# A nanobody interface on a bacterial DUF4125 domain-containing protein

The surface covered by this nanobody is a group of helices and adjoining loops on a bacterial DUF4125 domain-containing protein. It combines a hydrophobic patch of isoleucine, leucine, methionine and tyrosine with polar side chains and exposed backbone.

Target sequence: MSFANEDIIEKILARELKMFLSVPSIRKSSCQDYPESFKLHRKAQFSCWSRDTLESYLCDLEKAEENGINLMTHKYARMDNLIPPLSSNPLIDTIARYHCAWQRSMIKKYPGIMSGGRPLSSAEDSAFLTSFETYLRGELETYSDATLELLNKDILAKNAQGINMAEELYTFLVKDMGYDSLDEAEQASSKTRR

Starting nanobody: EVQLLESGGGEVQPGGSLRLSCAASGFAFLLRFMHWYRQAPGKQREWVSTISSRSSTEYAESVKGRFTISRDNAKNTLYLQMSSLRAEDTAVYYCARHPFWSDGTDVWGQGTLVTVKP

Modelled complex:
Amino acid sequence: MSFANEDIIEKILARELKMFLSVPSIRKSSCQDYPESFKLHRKAQFSCWSRDTLESYLCDLEKAEENGINLMTHKYARMDNLIPPLSSNPLIDTIARYHCAWQRSMIKKYPGIMSGGRPLSSAEDSAFLTSFETYLRGELETYSDATLELLNKDILAKNAQGINMAEELYTFLVKDMGYDSLDEAEQASSKTRR
Amino acid sequence: EVQLLESGGGEVQPGGSLRLSCAASGFAFLLRFMHWYRQAPGKQREWVSTISSRSSTEYAESVKGRFTISRDNAKNTLYLQMSSLRAEDTAVYYCARHPFWSDGTDVWGQGTLVTVKP
Repeated sequence: MSFANEDIIEKILARELKMFLSVPSIRKSSCQDYPESFKLHRKAQFSCWSRDTLESYLCDLEKAEENGINLMTHKYARMDNLIPPLSSNPLIDTIARYHCAWQRSMIKKYPGIMSGGRPLSSAEDSAFLTSFETYLRGELETYSDATLELLNKDILAKNAQGINMAEELYTFLVKDMGYDSLDEAEQASSKTRR
Repeated sequence: EVQLLESGGGEVQPGGSLRLSCAASGFAFLLRFMHWYRQAPGKQREWVSTISSRSSTEYAESVKGRFTISRDNAKNTLYLQMSSLRAEDTAVYYCARHPFWSDGTDVWGQGTLVTVKP
């Protein structure tokens, strides 16, 4: 019921969008041309995080801005293996393993919704298409140690409740598209088959 | 495999009309935002129009009132109806699938050429 998270999420989105639009003109995505989609996808992710984690990440963004650092540029450079790893924090492996397992479950349960997406594993990276795992690790390497600890706490709490965080994220997205549930969106996908 | 195939390009006189089509396969088309882009010789690729999964539309200022984006989810097809065409509309037109969160990758067609002759 807390409306308070919307206030901090909007602050995060504003700062992230500024960084995202400033990434050099080498385009990897149409998201730079349609910022509302960027905001939607990031909002879906942040809606899954505790307020403590959101506050820590906002601090990370503010510190990066103060130091003239664009975290989005660093993330994309890591995804393309253009710079050395930004962090050796072992929580990155732990967080990535949870998210990859959750993503795998989504691919199996909702093949229509998930069709045509990134391959799951970094073993499947190619020159033209990076995996979900590589994308995720690139982002996690931009987080402070404090944010990684708080996100890990969120993940462990969700896991203890039997909650798949990828399922929460995709539920948010399909509801924004006008569906009441993942099952409804998946069913609609199969009816338009081909 | 995800594929987008544009068609409907050709030569047309100023003030004329064309309808472009983009046949989509390999993904749940009805769930995806779709774009039209264009690229004139020697210029950077330019966004033209977007249609959401709910058929909400947006247009670049240069084409507002002249171009209409639409979709037929039963046929997995995206359309661009172009009217009142001008010389500056000459370009290769591409359809594109907007990235869905975890698949952060655009998918592009090979393009279809539209030439507006003086």

Each design in this ranked series makes one or two replacements in the running best and is compared with it. All structures and outcomes come from computation, and none is an experimental measurement. Numbering is sequential along each chain and follows no antibody scheme. Target residues are identified as such, and all others belong to the binder.

## The three binding loops across the site

The first design makes the replacement S53P in CDR2, where serine rests against target Met177. The modelled interface improves, and Pro53 is carried forward. Proline keeps the same partner, while Phe100 trades target Met177 for His41 and Trp101 loses target Tyr170. The nonpolar ring may suit methionine better than a hydroxyl does, and may also steady the loop.

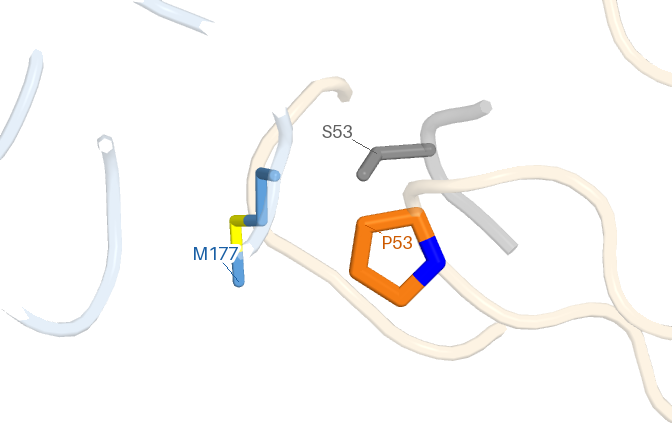
S53P beside target Met177, with the old side chain in gray, the new one in orange and target residues in blue. These views use one predicted model apiece and draw its polar contacts as dashes; the description keeps to bonds found in a majority of the models.

In CDR3, G104P replaces a glycine that only grazes target Ser29, Cys31 and Arg118. This design ranks worse and cannot be placed reliably on the target. Glycine allows backbone angles that proline forbids, so the loop may need that freedom here.

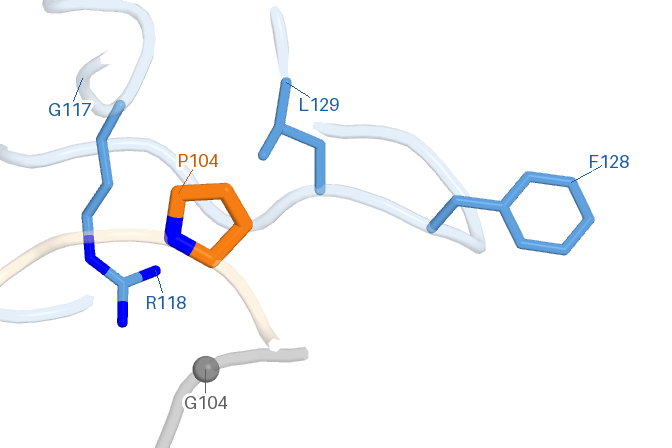
G104P with target Gly117, Arg118, Phe128 and Leu129.

F27H and L30W together alter CDR1, where Phe27 lightly brushes target Ser115 and Gly116, and Leu30 lies against target Tyr179 and Ser189. Computed binding goes down. No dependable arrangement emerges, so contacts offer no explanation. Histidine might support the loop less well, or tryptophan might be too bulky.

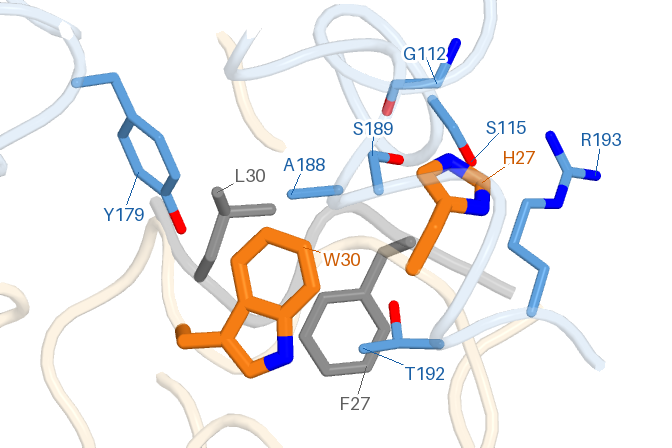
F27H and L30W near target Ser115, Tyr179, Ser189 and Thr192.

The next design combines P99T and D106R in CDR3. Pro99 touches target Cys31, and Asp106 forms a hydrogen bond with target Ser30. The pair is predicted to be harmful. Thr99 now meets target Leu129, and Arg106 touches target Ser30 without the bond, although Arg32 gains one to the backbone of target Ser115. Losing either proline's rigidity or aspartate's hydrogen bond could be responsible.

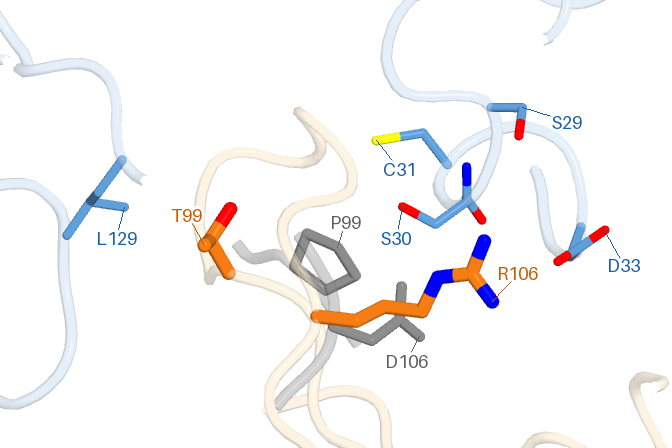
P99T and D106R among target Ser29, Ser30, Cys31, Asp33 and Leu129.

L31M with D106H changes that aspartate again, along with a CDR1 leucine seated against target Ile113 and Met177. The modelled interface deteriorates, and the binder's position becomes uncertain. Both designs that remove Asp106 fall behind, which suggests that its bond to target Ser30 is useful at this stage, but neither isolates it.

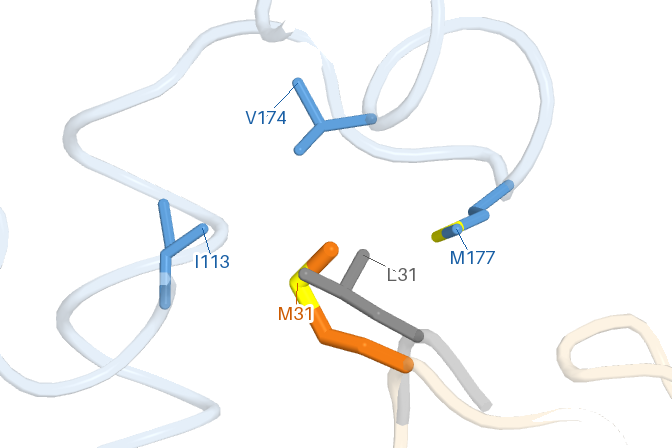
L31M beside target Ile113, Val174 and Met177.

P53Y exchanges the CDR2 proline next to target Met177 for tyrosine. The replacement is predicted to weaken binding, and there is no trustworthy model of its contacts. Since proline outranks both serine and tyrosine, a compact, constrained residue seems to suit this position.

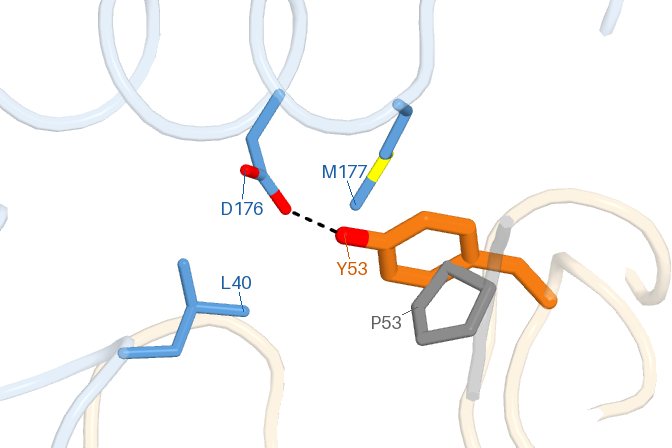
P53Y with target Leu40, Asp176 and Met177.

One residue along, R54Y replaces an arginine that lies against target Asp176 and Met177 and donates a hydrogen bond to the backbone of the former. Computed binding falls, with no clear placement of the binder. Tyrosine probably cannot reproduce arginine's flexible reach, and it offers no positive charge beside the aspartate.

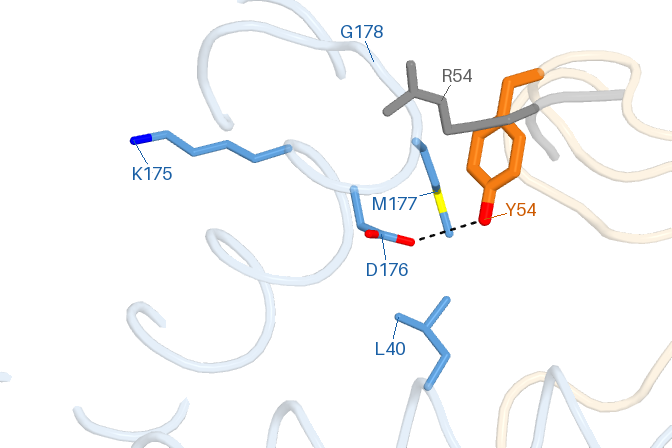
R54Y near target Lys175, Asp176, Met177 and Gly178.

A28M and H35Y both fall in CDR1. Ala28 contacts target Ile113 and bonds through its backbone to target Ser115, while His35 only skims target Ser30 and Tyr34. The design ranks far worse. Its contacts cannot be established, and although crowding is plausible, either enlarged side chain could cause it.

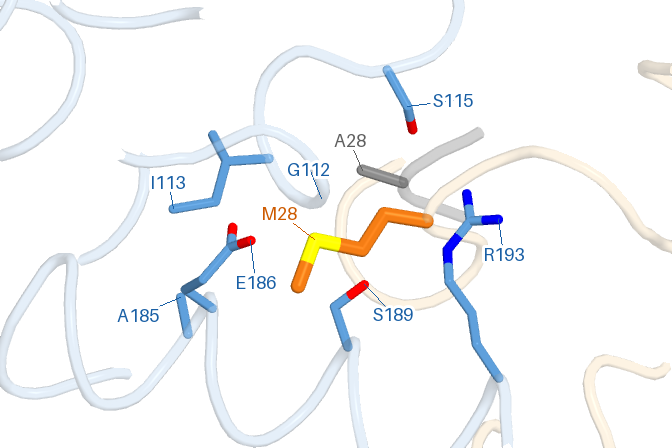
A28M among target Gly112, Ile113, Ser115 and Ser189.

## The middle of CDR3 and the CDR1 edge

W101G and S102L redistribute bulk within CDR3. Trp101 leans on target Phe132 and Tyr135, whereas Ser102 scarcely reaches that tyrosine. Computed binding goes up, and both replacements join Pro53 in the running best.

The binder shifts, setting Leu102 against target Arg118 and Tyr135 and leaving Gly101 in faint contact with target His41, Leu169, Tyr170 and Leu173. Phe100 exchanges target His41 for Met177, Leu30 leaves target Tyr179, and Asn76 no longer rests on target Thr192. Removing the large ring may let the loop settle while leucine supplies nonpolar contact, but the gain can be assigned only to the pair.

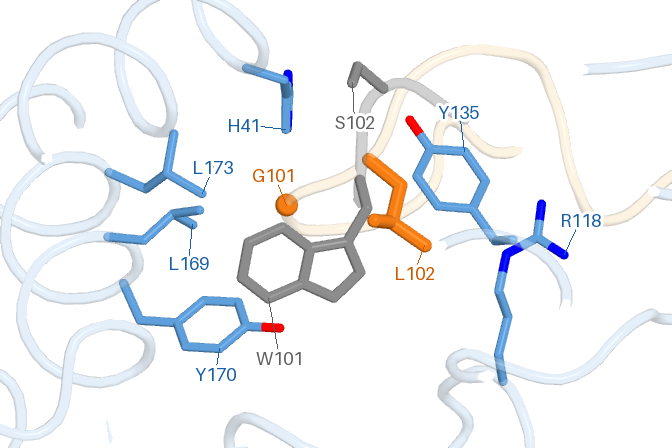
W101G and S102L near target His41, Arg118, Tyr135 and Tyr170, with the old binder laid onto the new pose.

A28L changes only the CDR1 alanine, which now sits at the limit of contact with target Gly112, Ile113, Ser115 and Ser189. The modelled interface deteriorates sharply. Leucine presses against target Gly112, Ile113 and Ser189, and CDR3 gains contacts with target Leu129, Leu169 and Tyr170. However, Leu102 leaves target Tyr135, and framework Asn76 loses its hydrogen bond to the backbone of target Thr192. Bulk here appears to displace interactions elsewhere.

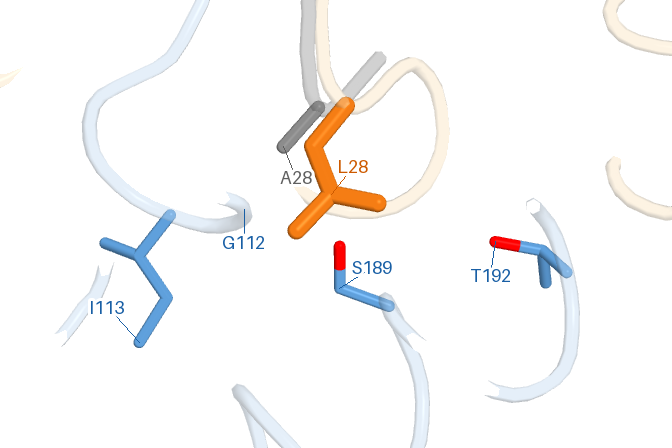
A28L beside target Gly112, Ile113, Ser189 and Thr192.

With L31F, an aromatic ring replaces the leucine lying against target Ile113, Met177 and Tyr179. The ranking is essentially unchanged, and the running best keeps leucine. Phenylalanine retains those partners and adds target Ala185 and Ser189 as the binder shifts. Ala28 gains a backbone bond to target Ser115, but Asn76 loses its bond, and Leu102 moves from target Tyr135 to Ala166 and Leu169. The gains and losses may simply cancel.

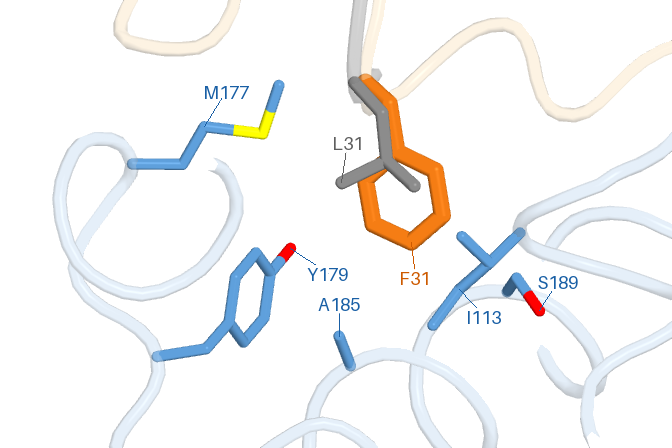
L31F with target Ile113, Met177, Tyr179, Ala185 and Ser189.

## Around the helix bearing target His41

F33Y and H98F alter residues in CDR1 and CDR3 that face the same helix. Phe33 contacts target Ser37, Leu40 and His41, while His98 touches target Tyr34 and forms hydrogen bonds with target Ser37 and His41. Computed binding drops steeply. Tyr33 retains only target Leu40, and Phe98 moves to target Ser30; new contacts from Ala28 and Arg54 do not compensate. Phenylalanine's inability to make histidine's hydrogen bonds is a likely cause, though the added hydroxyl at position 33 may contribute.

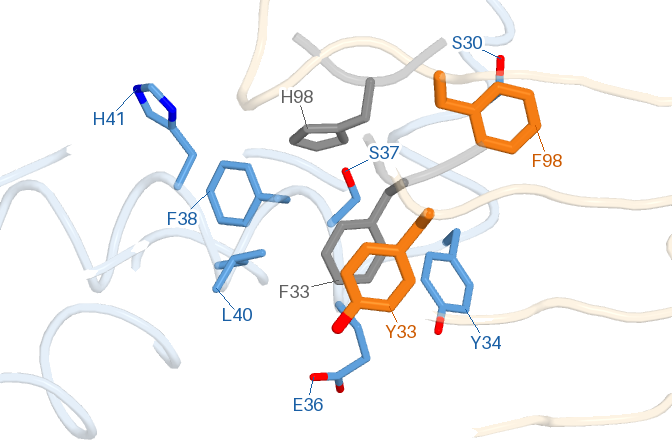
F33Y and H98F near target Ser30, Tyr34, Ser37, Leu40 and His41.

S56V replaces a CDR2 serine that has no consistent partner on the target. It is predicted to be harmless but brings no advantage, so serine stays. Valine finds no lasting contact either, which probably explains the indifference.

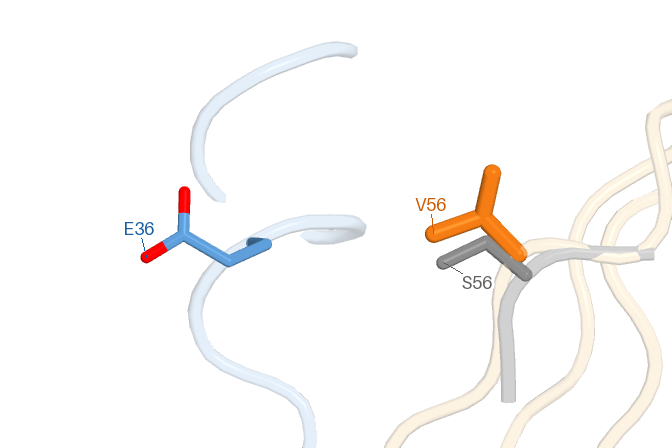
S56V shown with target Glu36.

Another design pairs T50M in CDR2 with G101Y in CDR3. Thr50 rests on target Tyr34, and Gly101 lightly touches target His41, Leu169, Tyr170 and Leu173. The combination ranks worse. Met50 keeps the same partner, and Tyr101 lies against target His41. A preference for little bulk at position 101 would fit both this result and the earlier removal of tryptophan, but each comparison includes a second replacement.

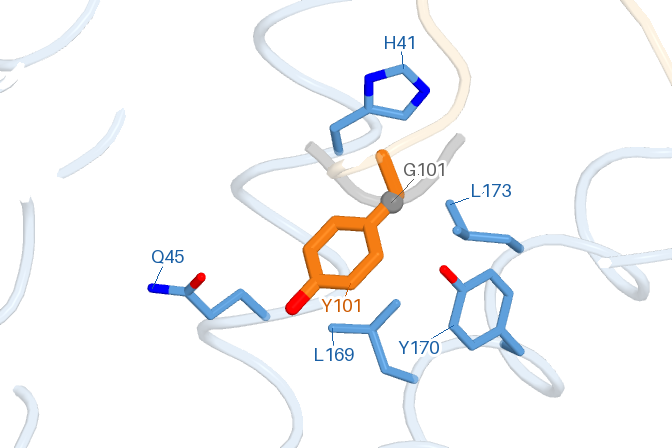
G101Y among target His41, Gln45, Leu169, Tyr170 and Leu173.

## The hydrophobic patch around target Ile113

A28H puts a polar ring in place of the alanine bordering target Gly112, Ile113, Ser115 and Ser189. The replacement is predicted to weaken binding. Histidine contacts target Gly112, Ile113 and Ser189 and bonds to the backbone of target Ala185 and Ser189. Yet Leu30 loses target Ser189, Asn76 loses its bond, and Leu102 swaps target Tyr135 for Leu169. As leucine is also unfavorable here, size seems a likelier problem than polarity.

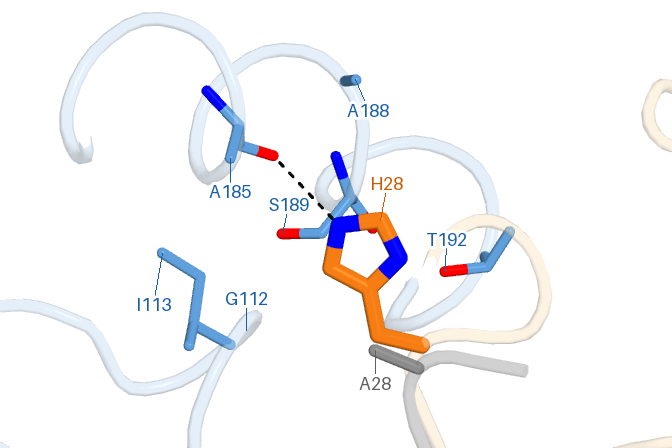
A28H with target Gly112, Ile113, Ala185 and Ser189.

F100Y adds a hydroxyl to the CDR3 phenylalanine nestled among target Ile113, Tyr170, Leu173 and Met177. This is predicted to be very harmful. Tyrosine keeps only target Tyr170 and Met177. The hydroxyl probably lacks both room and a partner to repay the cost of taking it out of water.

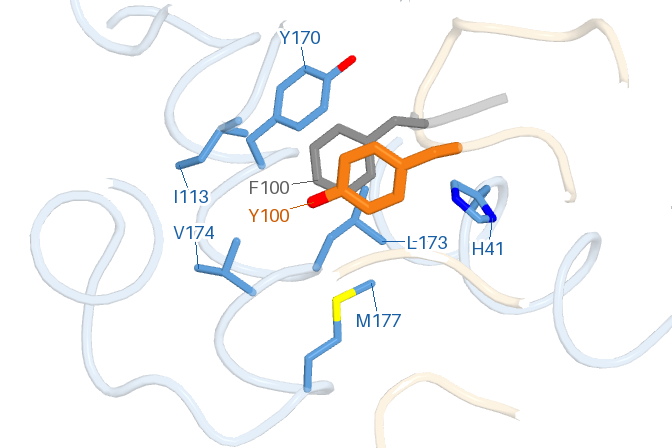
F100Y among target Ile113, Tyr170, Leu173 and Met177.

F100L substitutes an aliphatic side chain for the same phenylalanine, in the same hydrophobic surroundings. The modelled interface improves, and Leu100 enters the running best. Leucine contacts target Tyr170 and Leu173, while Leu30 gains target Thr192. The shorter list of partners at position 100 does not itself explain the gain, but a smaller nonpolar residue may fit with less strain, consistent with the order of leucine, phenylalanine and then tyrosine.

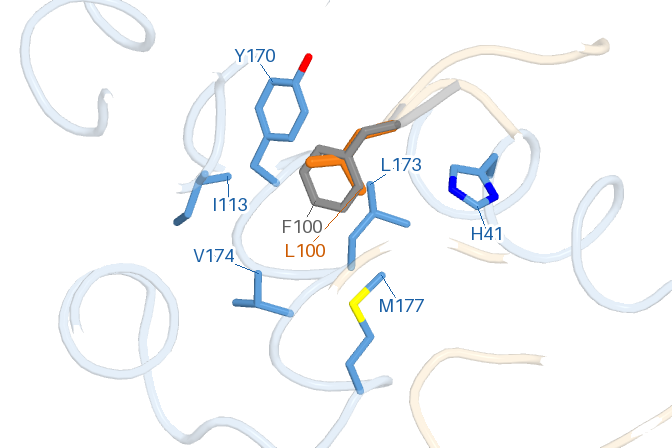
F100L among target Ile113, Tyr170, Leu173 and Met177.

## The interface as a whole

The best design overall carries S53P, F100L, W101G and S102L. It ranks far better than the starting nanobody, and its interface is predicted with confidence.

Final nanobody: EVQLLESGGGEVQPGGSLRLSCAASGFAFLLRFMHWYRQAPGKQREWVSTISPRSSTEYAESVKGRFTISRDNAKNTLYLQMSSLRAEDTAVYYCARHPLGLDGTDVWGQGTLVTVKP

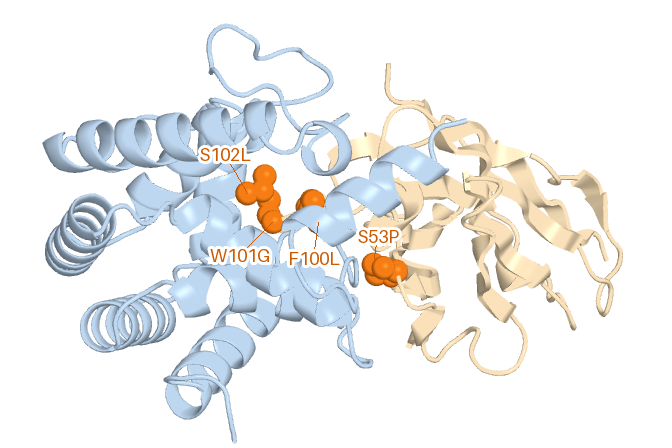
The whole final complex, with the target in pale blue, the binder in pale orange and side chains that differ from the start as orange spheres.

The predictions favor nonpolar side chains of moderate size over the hydrophobic patch. Leu100 meets target Tyr170 and Leu173, Pro53 meets target Met177, and Leu31, where phenylalanine is also tolerated, covers target Ile113, Met177 and Tyr179. Leu30 extends the interface to target Ala188 and Thr192. Glycine at 101 is favored together with Leu102, which lies against target Arg118, Phe132 and Tyr135.

Around these contacts, the predictions favor hydrogen-bonding partners. His98 and the backbone of Pro99 bond to target His41, with Phe33 resting on the same helix. Arg54, Asn76 and Arg97 reach the target backbone at Asp176, Thr192 and Gly116, respectively. Asp103 forms salt bridges with target Arg42 and Lys75 and hydrogen bonds with target Tyr76 and Tyr135, suggesting that an acidic residue suits this position, although it is never varied.

The clearest things to avoid are a large side chain at position 28 and tyrosine at 100, followed by tyrosine at 53 or 54 and proline at 104. Combining tyrosine at 33 with phenylalanine at 98 is also strongly disfavored. In these models, the target is best served by compact hydrophobic residues that leave the surrounding hydrogen bonds in place.